Designing a minibinder against a Spo0A C-terminal domain protein

The target, a sporulation initiation factor Spo0A C-terminal domain-containing protein from Fournierella sp.: MNEQTYEQQLDRMLAELSVSKRLFGYPMLRRAVLLVAERPALIGAVTKELYPLVAAEFGMVPHQVEGAIRRALVSAWEKGDKMVQKVYFDHTISEKRGRPTNSEFIADLAERLRSGRVF

The starting binder, 92 residues long: EDLRELIEELLQEARALLYANRPYFSRRMFRFIKENIKDLAEYFKRNAEKGHDDLDEDDISDDEIIEELQYIIEFMMEFRRAREEREERERQ

Co-folded model of the target and the binder:
């Protein structure tokens, strides 16, 4: 129903945030966001449910999913446009912390998909 | 020049490790890793043909190719270690 539409919007948002499609963790991040967009409660059970679900789809272990996603987000945050990052995450992060956590990043993008607000 | 020689060595190492450790990977994971290595080899080839000034938003630099290949190699080693540790615990 909305999965294909969510996929197109998500790919656009990830491109705006400079998350490279060529990184090993990109498809895992993409899948994690889509799962939370469909099942928001997963954001409250990231380690116990979300990462295991993604890991099963890729034939991996959950901590490797977490690490691959984190690596992709670190790369994007380092390379990305600071103004775009501020638009997406200004209310979520402080200047001292900088980059959002995996959970904060996934939650924000999933909520934007559900609300239809894509910058 | 030295970066390009390193990339060639890392590609060879990643391929060798993938196939040497095939029994530890599911069919899906094996194919996924293989495709990632292939894509990096294609980017390496394109970088040599384009020159670095012509890279677009979706391209990655030679330095980034090195980092990605090193990560994939470490990922395969960690996956194998994690599986071996789990199997040892099950026997104890």
């Amino acid at each position: 129903m909305n999965e294909q539409t969510y996929e197109q919007q998500l790919d656009r948002m990830l491109a705006e945030l400079s998350v490279s499609k060529r990184l090993f963790g990109y498809p895992m991040l993409r899948r994690a966001v889509l799962l939370v967009a469909e099942r928001p409660a997963l954001i409250g059970a990231v380690t116990k449910e979300l990462y295991p679900l993604v890991a099963a789809e890729f034939g991996m272990v959950p901590h490797q999913v977490e690490g691959a996603i984190r690596r992709a987000l670190v790369s994007a945050w380092e390379k990305g446009d600071k103004m775009v990052q501020k638009v997406y995450f200004d209310h979520t992060i402080s200047e001292k912390r900088g980059r959002p956590t995996n959970s904060e990043f996934i939650a924000d993008l999933a909520e934007r998909l559900r609300s239809g607000r894509v910058f | 020049e030295d970066l390009r020689e390193l990339i060639e060595e890392l590609l060879q190492e990643a391929r060798a490790l993938l196939y040497a450790n095939r029994p530890y990977f599911s069919r899906r994971m094996f194919r996924f890793i293989k495709e990632n290595i292939k894509d990096l080899a294609e980017y390496f080839k394109r970088n040599a043909e384009k020159g670095h000034d012509d890279l677009d938003e979706d391209d990655i630099s030679d330095d980034e190719i090195i980092e990605e290949l090193q990560y994939i190699i470490e990922f395969m080693m960690e996956f194998r270690r994690a599986r071996e540790e789990r199997e040892e615990r099950e026997r104890q």

The site centers on the target's F24, in a loop that also carries R22 and L23, and extends to the helical stretch from Q64 to K79. The binder meets it with its second and third helices. All structures here are computed, and every effect rests on a prediction model's score for the interface, not on measurement. Each mutant alters the binder and is compared with the baseline, the best design so far.

1. What does E67G do in the third helix? It ranks lower. The backbone of E67 hydrogen-bonds to target R71, but the mutant cannot be placed confidently on the target. Glycine keeps those backbone atoms, so its flexibility may be the problem, loosening the helix.

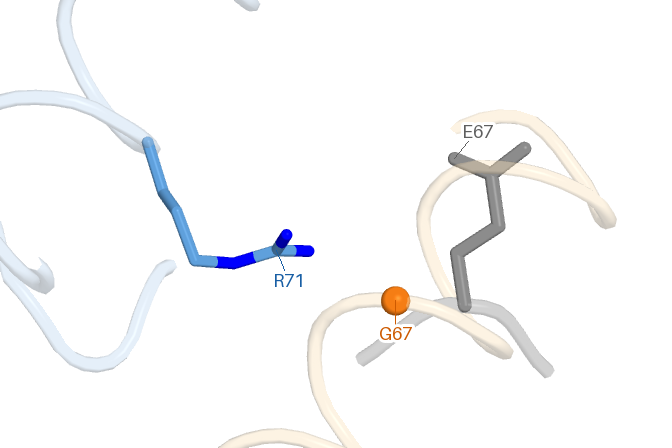
E67G near target R71, with the old side chain in gray, the new in orange and target residues in blue. Here and below, any dashes link polar atoms that lie close in one sampled model; the description keeps to bonds found in a majority of the models.

2. How does E67P fare? It is inferior by the score, again with no reliable pose. Proline lacks an amide hydrogen and tends to kink helices. Both results suggest that the backbone bond to target R71 depends on a regular helix.

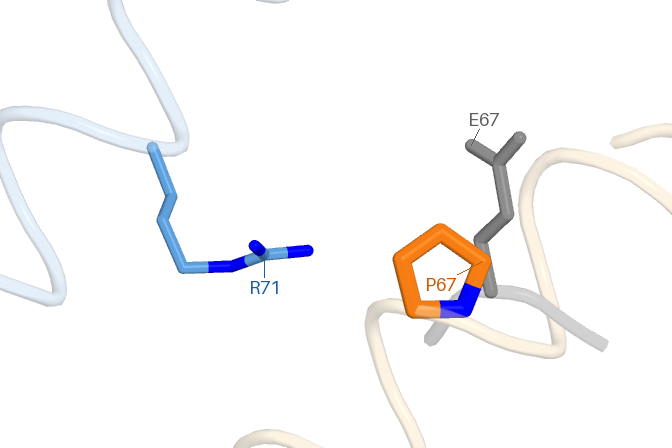
E67P beside target R71.

3. What about I33T, in the second helix? Predicted binding is weaker. I33 rests against target F24, and the mutant's placement is uncertain. Smaller, polar threonine is probably a poorer partner for that aromatic ring.

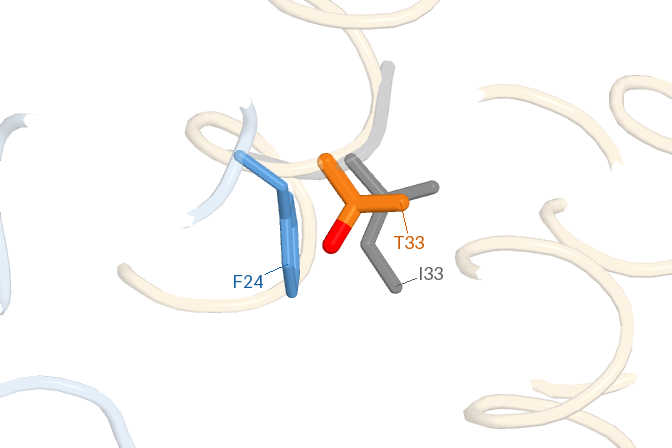
I33T with target F24.

4. What follows from Y71V, in the third helix? It is predicted to destabilize the complex, and no dependable pose emerges. Binder Y71 lies across target F24, A68 and R71, a span that valine is probably too short to cover.

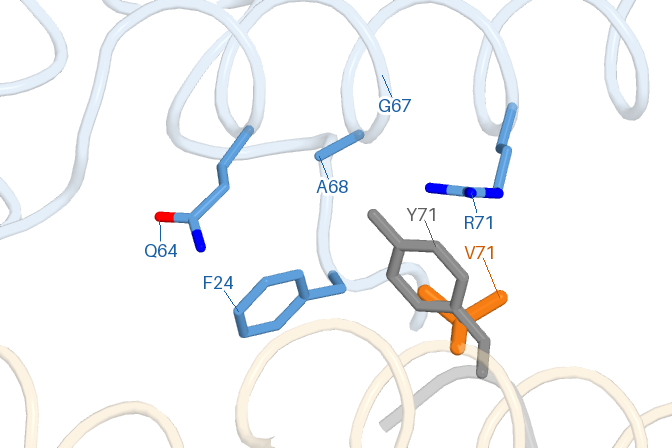
Y71V among target F24, Q64, G67, A68 and R71.

5. Does D58E, in the loop before the third helix, make a difference? It ranks about level with the baseline. D58 only grazes target R22, while E58 hydrogen-bonds to it through the binder's backbone. That bond brings no clear gain, and the mutation is not kept.

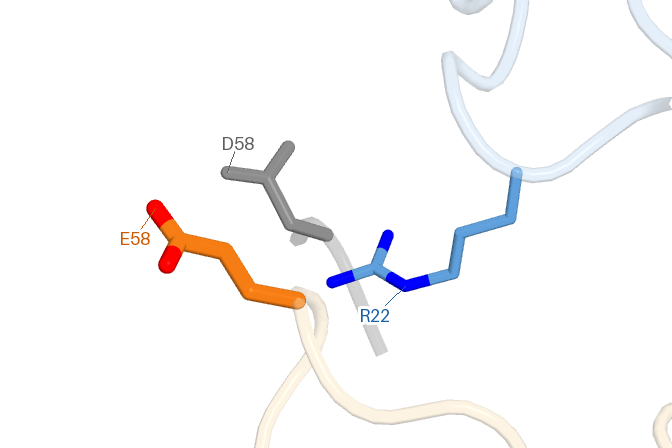
D58E near target R22.

6. How does E68F compare? The mutant ranks lower and has no trustworthy pose. In the third helix, E68 leans on target L23, hydrogen-bonds to the backbone of F24 and forms a salt bridge with R71. A phenyl ring can supply neither polar interaction, which likely contributes.

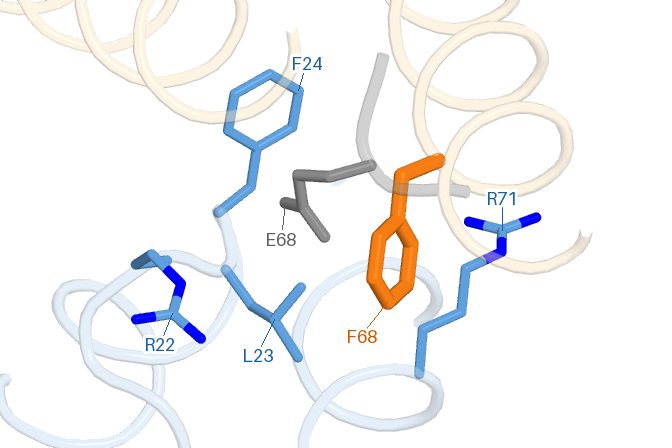
E68F with target R22, L23, F24 and R71.

7. What happens with E64W? Predicted binding weakens, and the model cannot settle the binder's position. E64, in the third helix, pairs with the positive charge of target K79. Tryptophan removes that charge pairing and adds bulk, and either could be responsible.

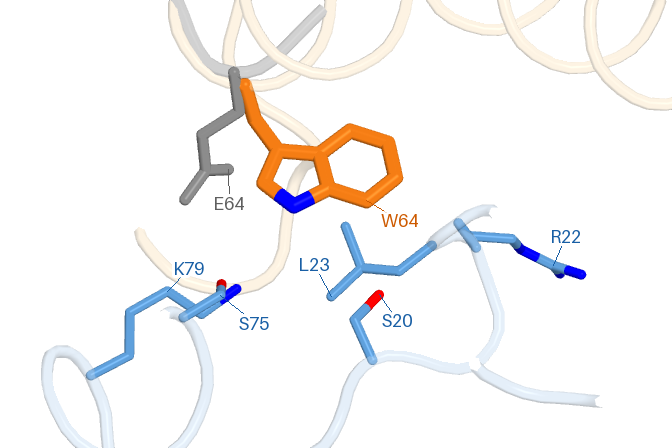
E64W laid onto the earlier design's pose, with target S20, R22, L23, S75 and K79.

8. What is the effect of E68D? It is inferior by the score, with an unresolved pose. Aspartate keeps the charge but is one carbon shorter. Taken with E68F, this suggests that bridging target R71 and the F24 backbone takes both glutamate's carboxylate and its reach.

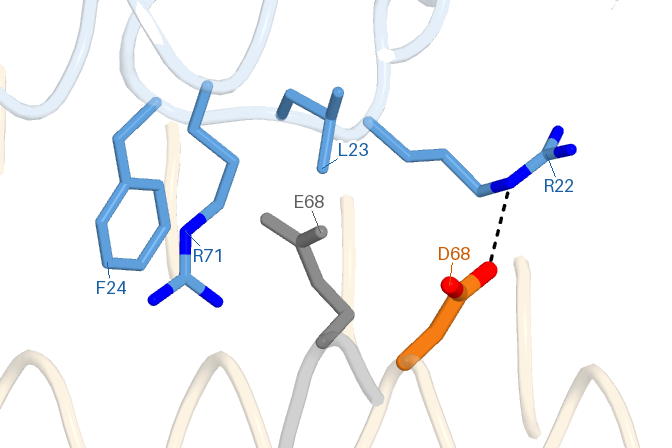
E68D with target R22, L23, F24 and R71.

9. Where does Y71F rank? It falls below the baseline and yields no convincing pose. The ring that covers target F24, A68 and R71 remains, and only the hydroxyl goes. Y71 shows no hydrogen bond to the target in this baseline, so its contacts do not explain the drop.

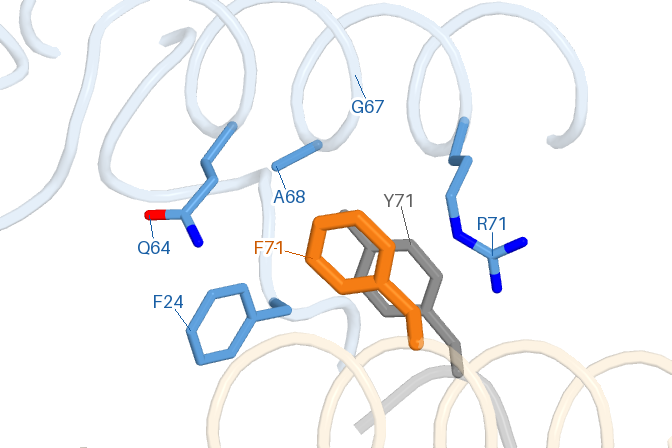
Y71F among target F24, Q64, G67, A68 and R71.

10. What comes of F75V, in the third helix? Predicted binding is far stronger. F75 touches target F24, M60 and Q64, with a backbone hydrogen bond to Q64; valine retains only the packing against M60 and Q64. Binder M29 now meets target G59, and binder Y71 reaches G67 and hydrogen-bonds to the Q64 backbone. Binder Y43 loses its hydrogen bond to target R22, and binder F79 leaves Q64. The smaller side chain may let the helices seat better. F75V becomes the baseline.

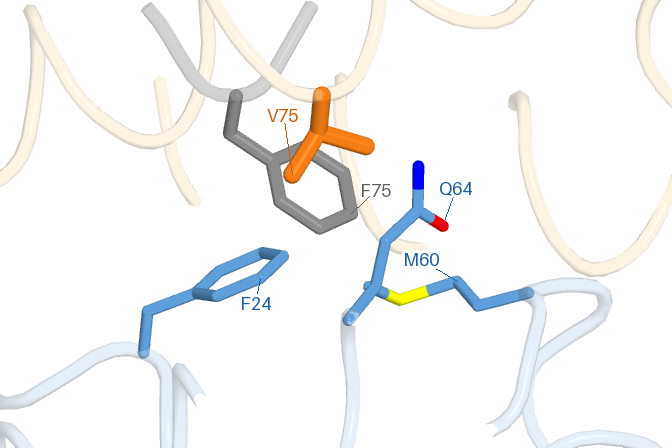
F75V with target F24, M60 and Q64.

11. How does E57P, in the binder's loop, perform? It is superior by the score. Binder E57 has no consistent contact, and proline only brushes target S20 and K79, too little to explain the gain. Proline may instead stiffen the loop in a useful shape. The baseline is now E57P/F75V.

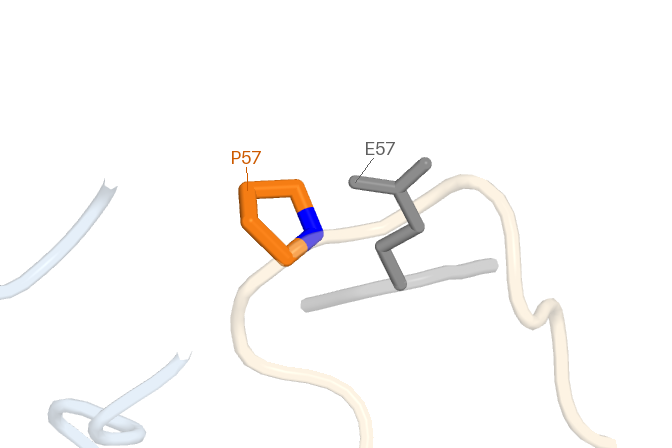
E57P, with no target residue close enough to be drawn.

12. What does I60D do in the same loop? It ranks lower. I60 sits lightly against target S20, R22, L23 and K79, whereas aspartate forms a salt bridge with K79. Binder E64 gains contacts with target S20 and R22, and binder M29 with target M60, but binder D58 loses its hydrogen bonds to S20 and K21 and its packing on K21. The rearranged loop seems to cost more than the salt bridge returns.

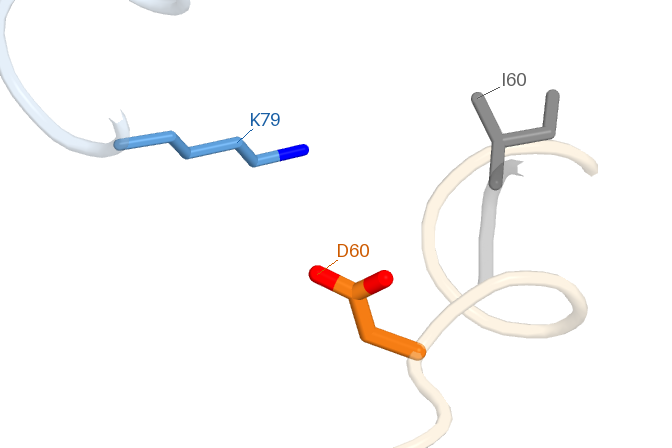
I60D with target K79, the old binder laid onto the new pose.

13. Does M29L, in the second helix, matter? Predicted binding is essentially unchanged. Methionine touches target G59, and leucine touches both G59 and M60, while binder V75 loses M60. This looks like an even trade, and the baseline stays.

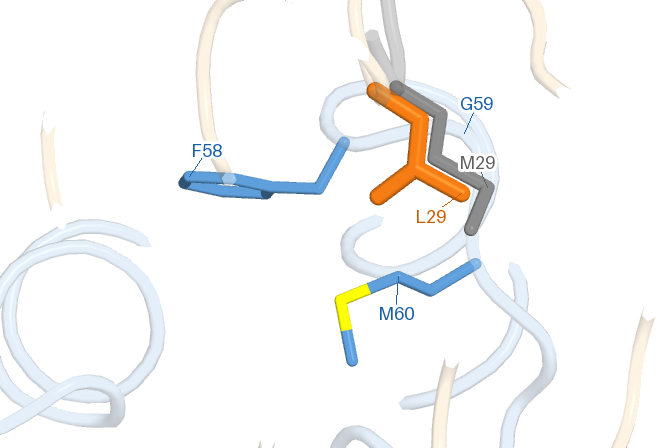
M29L with target F58, G59 and M60.

14. And R28F, next door? It is predicted to destabilize the complex. Both side chains lie against target E57 and F58, but only arginine hydrogen-bonds to the backbone of A56. Losing that bond, and a positive charge near acidic E57, plausibly accounts for the decline.

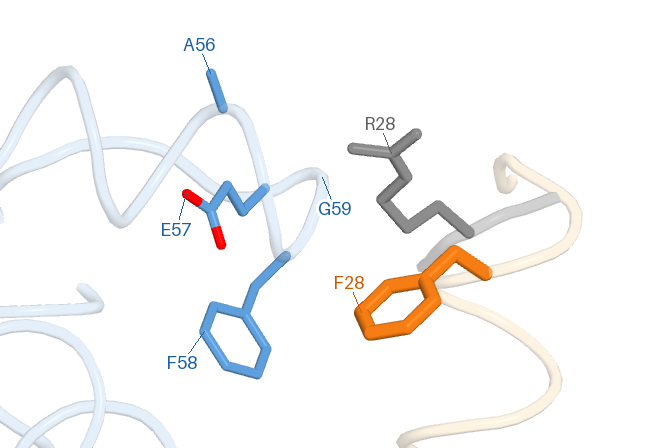
R28F with target A56, E57, F58 and G59.

15. How does I60L turn out? It ranks far lower. Leucine packs against target R22 and L23, which isoleucine only skims, and binder D59 gains a salt bridge with R22. These contacts do not explain the loss. Since aspartate also ranks lower here, the loop may depend on isoleucine's particular branched shape.

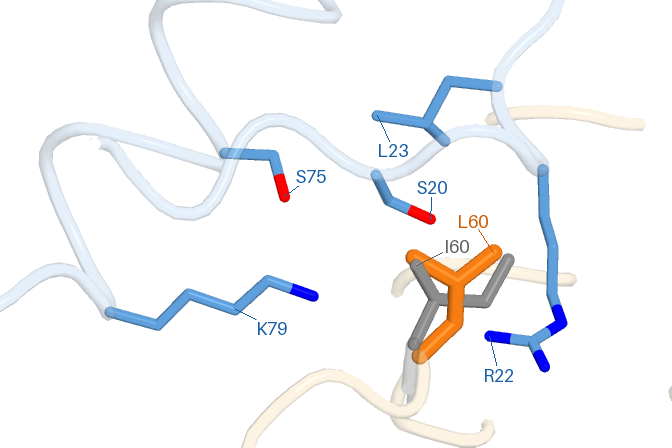
I60L with target S20, R22, L23, S75 and K79.

16. What does Y71F do on the E57P/F75V baseline? The score hardly moves. Tyrosine now hydrogen-bonds to the backbone of target Q64 and A68. Phenylalanine gives up those bonds but still covers F24, A68 and R71, and also touches G67. The hydroxyl appears dispensable here, unlike in the starting design, so a mutation's effect can depend on its background. Y71 stays.

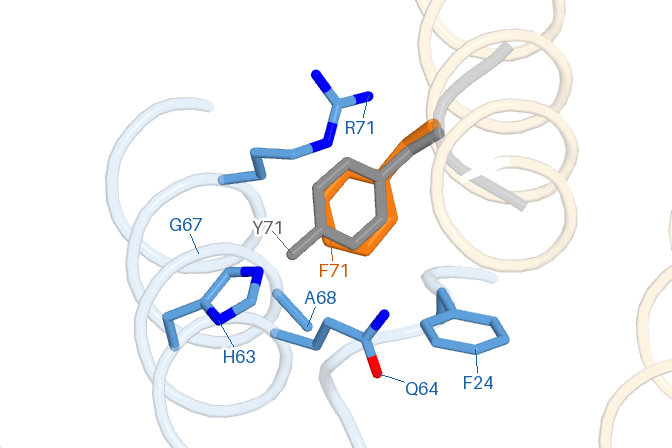
Y71F among target F24, H63, Q64, G67, A68 and R71.

17. What is the result of F32L, in the second helix? Predicted binding is weaker. F32 spreads over target F24, P27, M28, F58 and M60, while leucine reaches only F24 and F58. Binder N36 and D39 gain interactions with target R22, but binder R28 loses its bond to A56 and binder V75 parts from M60. Leucine is probably too small for this hydrophobic patch.

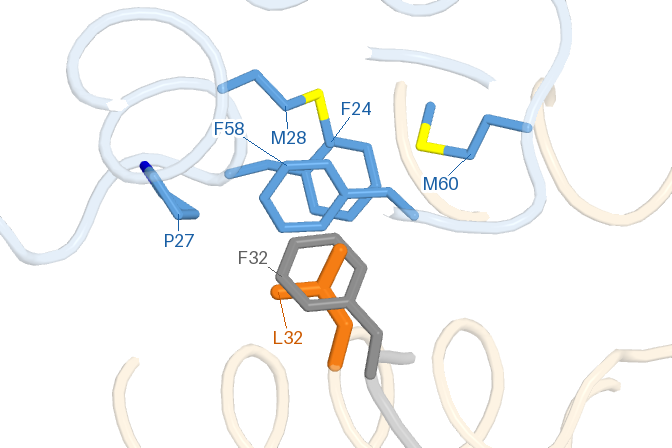
F32L with target F24, P27, M28, F58 and M60.

The best design is E57P/F75V, which ranks far above the start and has a confidently predicted interface: EDLRELIEELLQEARALLYANRPYFSRRMFRFIKENIKDLAEYFKRNAEKGHDDLDPDDISDDEIIEELQYIIEVMMEFRRAREEREERERQ

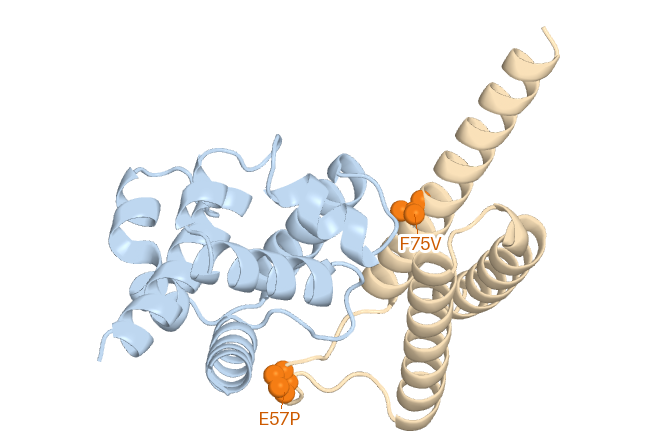
The whole final complex, target pale blue and binder pale orange, with side chains that differ from the start as orange spheres.

The predictions favor a binder that surrounds target F24 with hydrophobic side chains, supplied here by F32, I33, Y71 and I72. Position 32 does better with a broad ring than with leucine, and position 33 with isoleucine than with threonine. Position 71 appears to want an aromatic ring, with tyrosine the safer choice across backgrounds. At 75, facing target M60 and Q64, compact valine is strongly preferred to phenylalanine.

Around this core, the predictions favor glutamate at binder position 68 to reach target R71 and the F24 backbone, arginine at 28 for the target A56 backbone, and glutamate over tryptophan at 64, near target S75 and K79. The binder's loop does best with proline at 57 and isoleucine at 60, while the tested swaps at 29 and 58 make little difference. Avoid glycine or proline at 67, and do not judge a mutation by its new contacts alone: both replacements of I60 add a salt bridge, and both rank lower.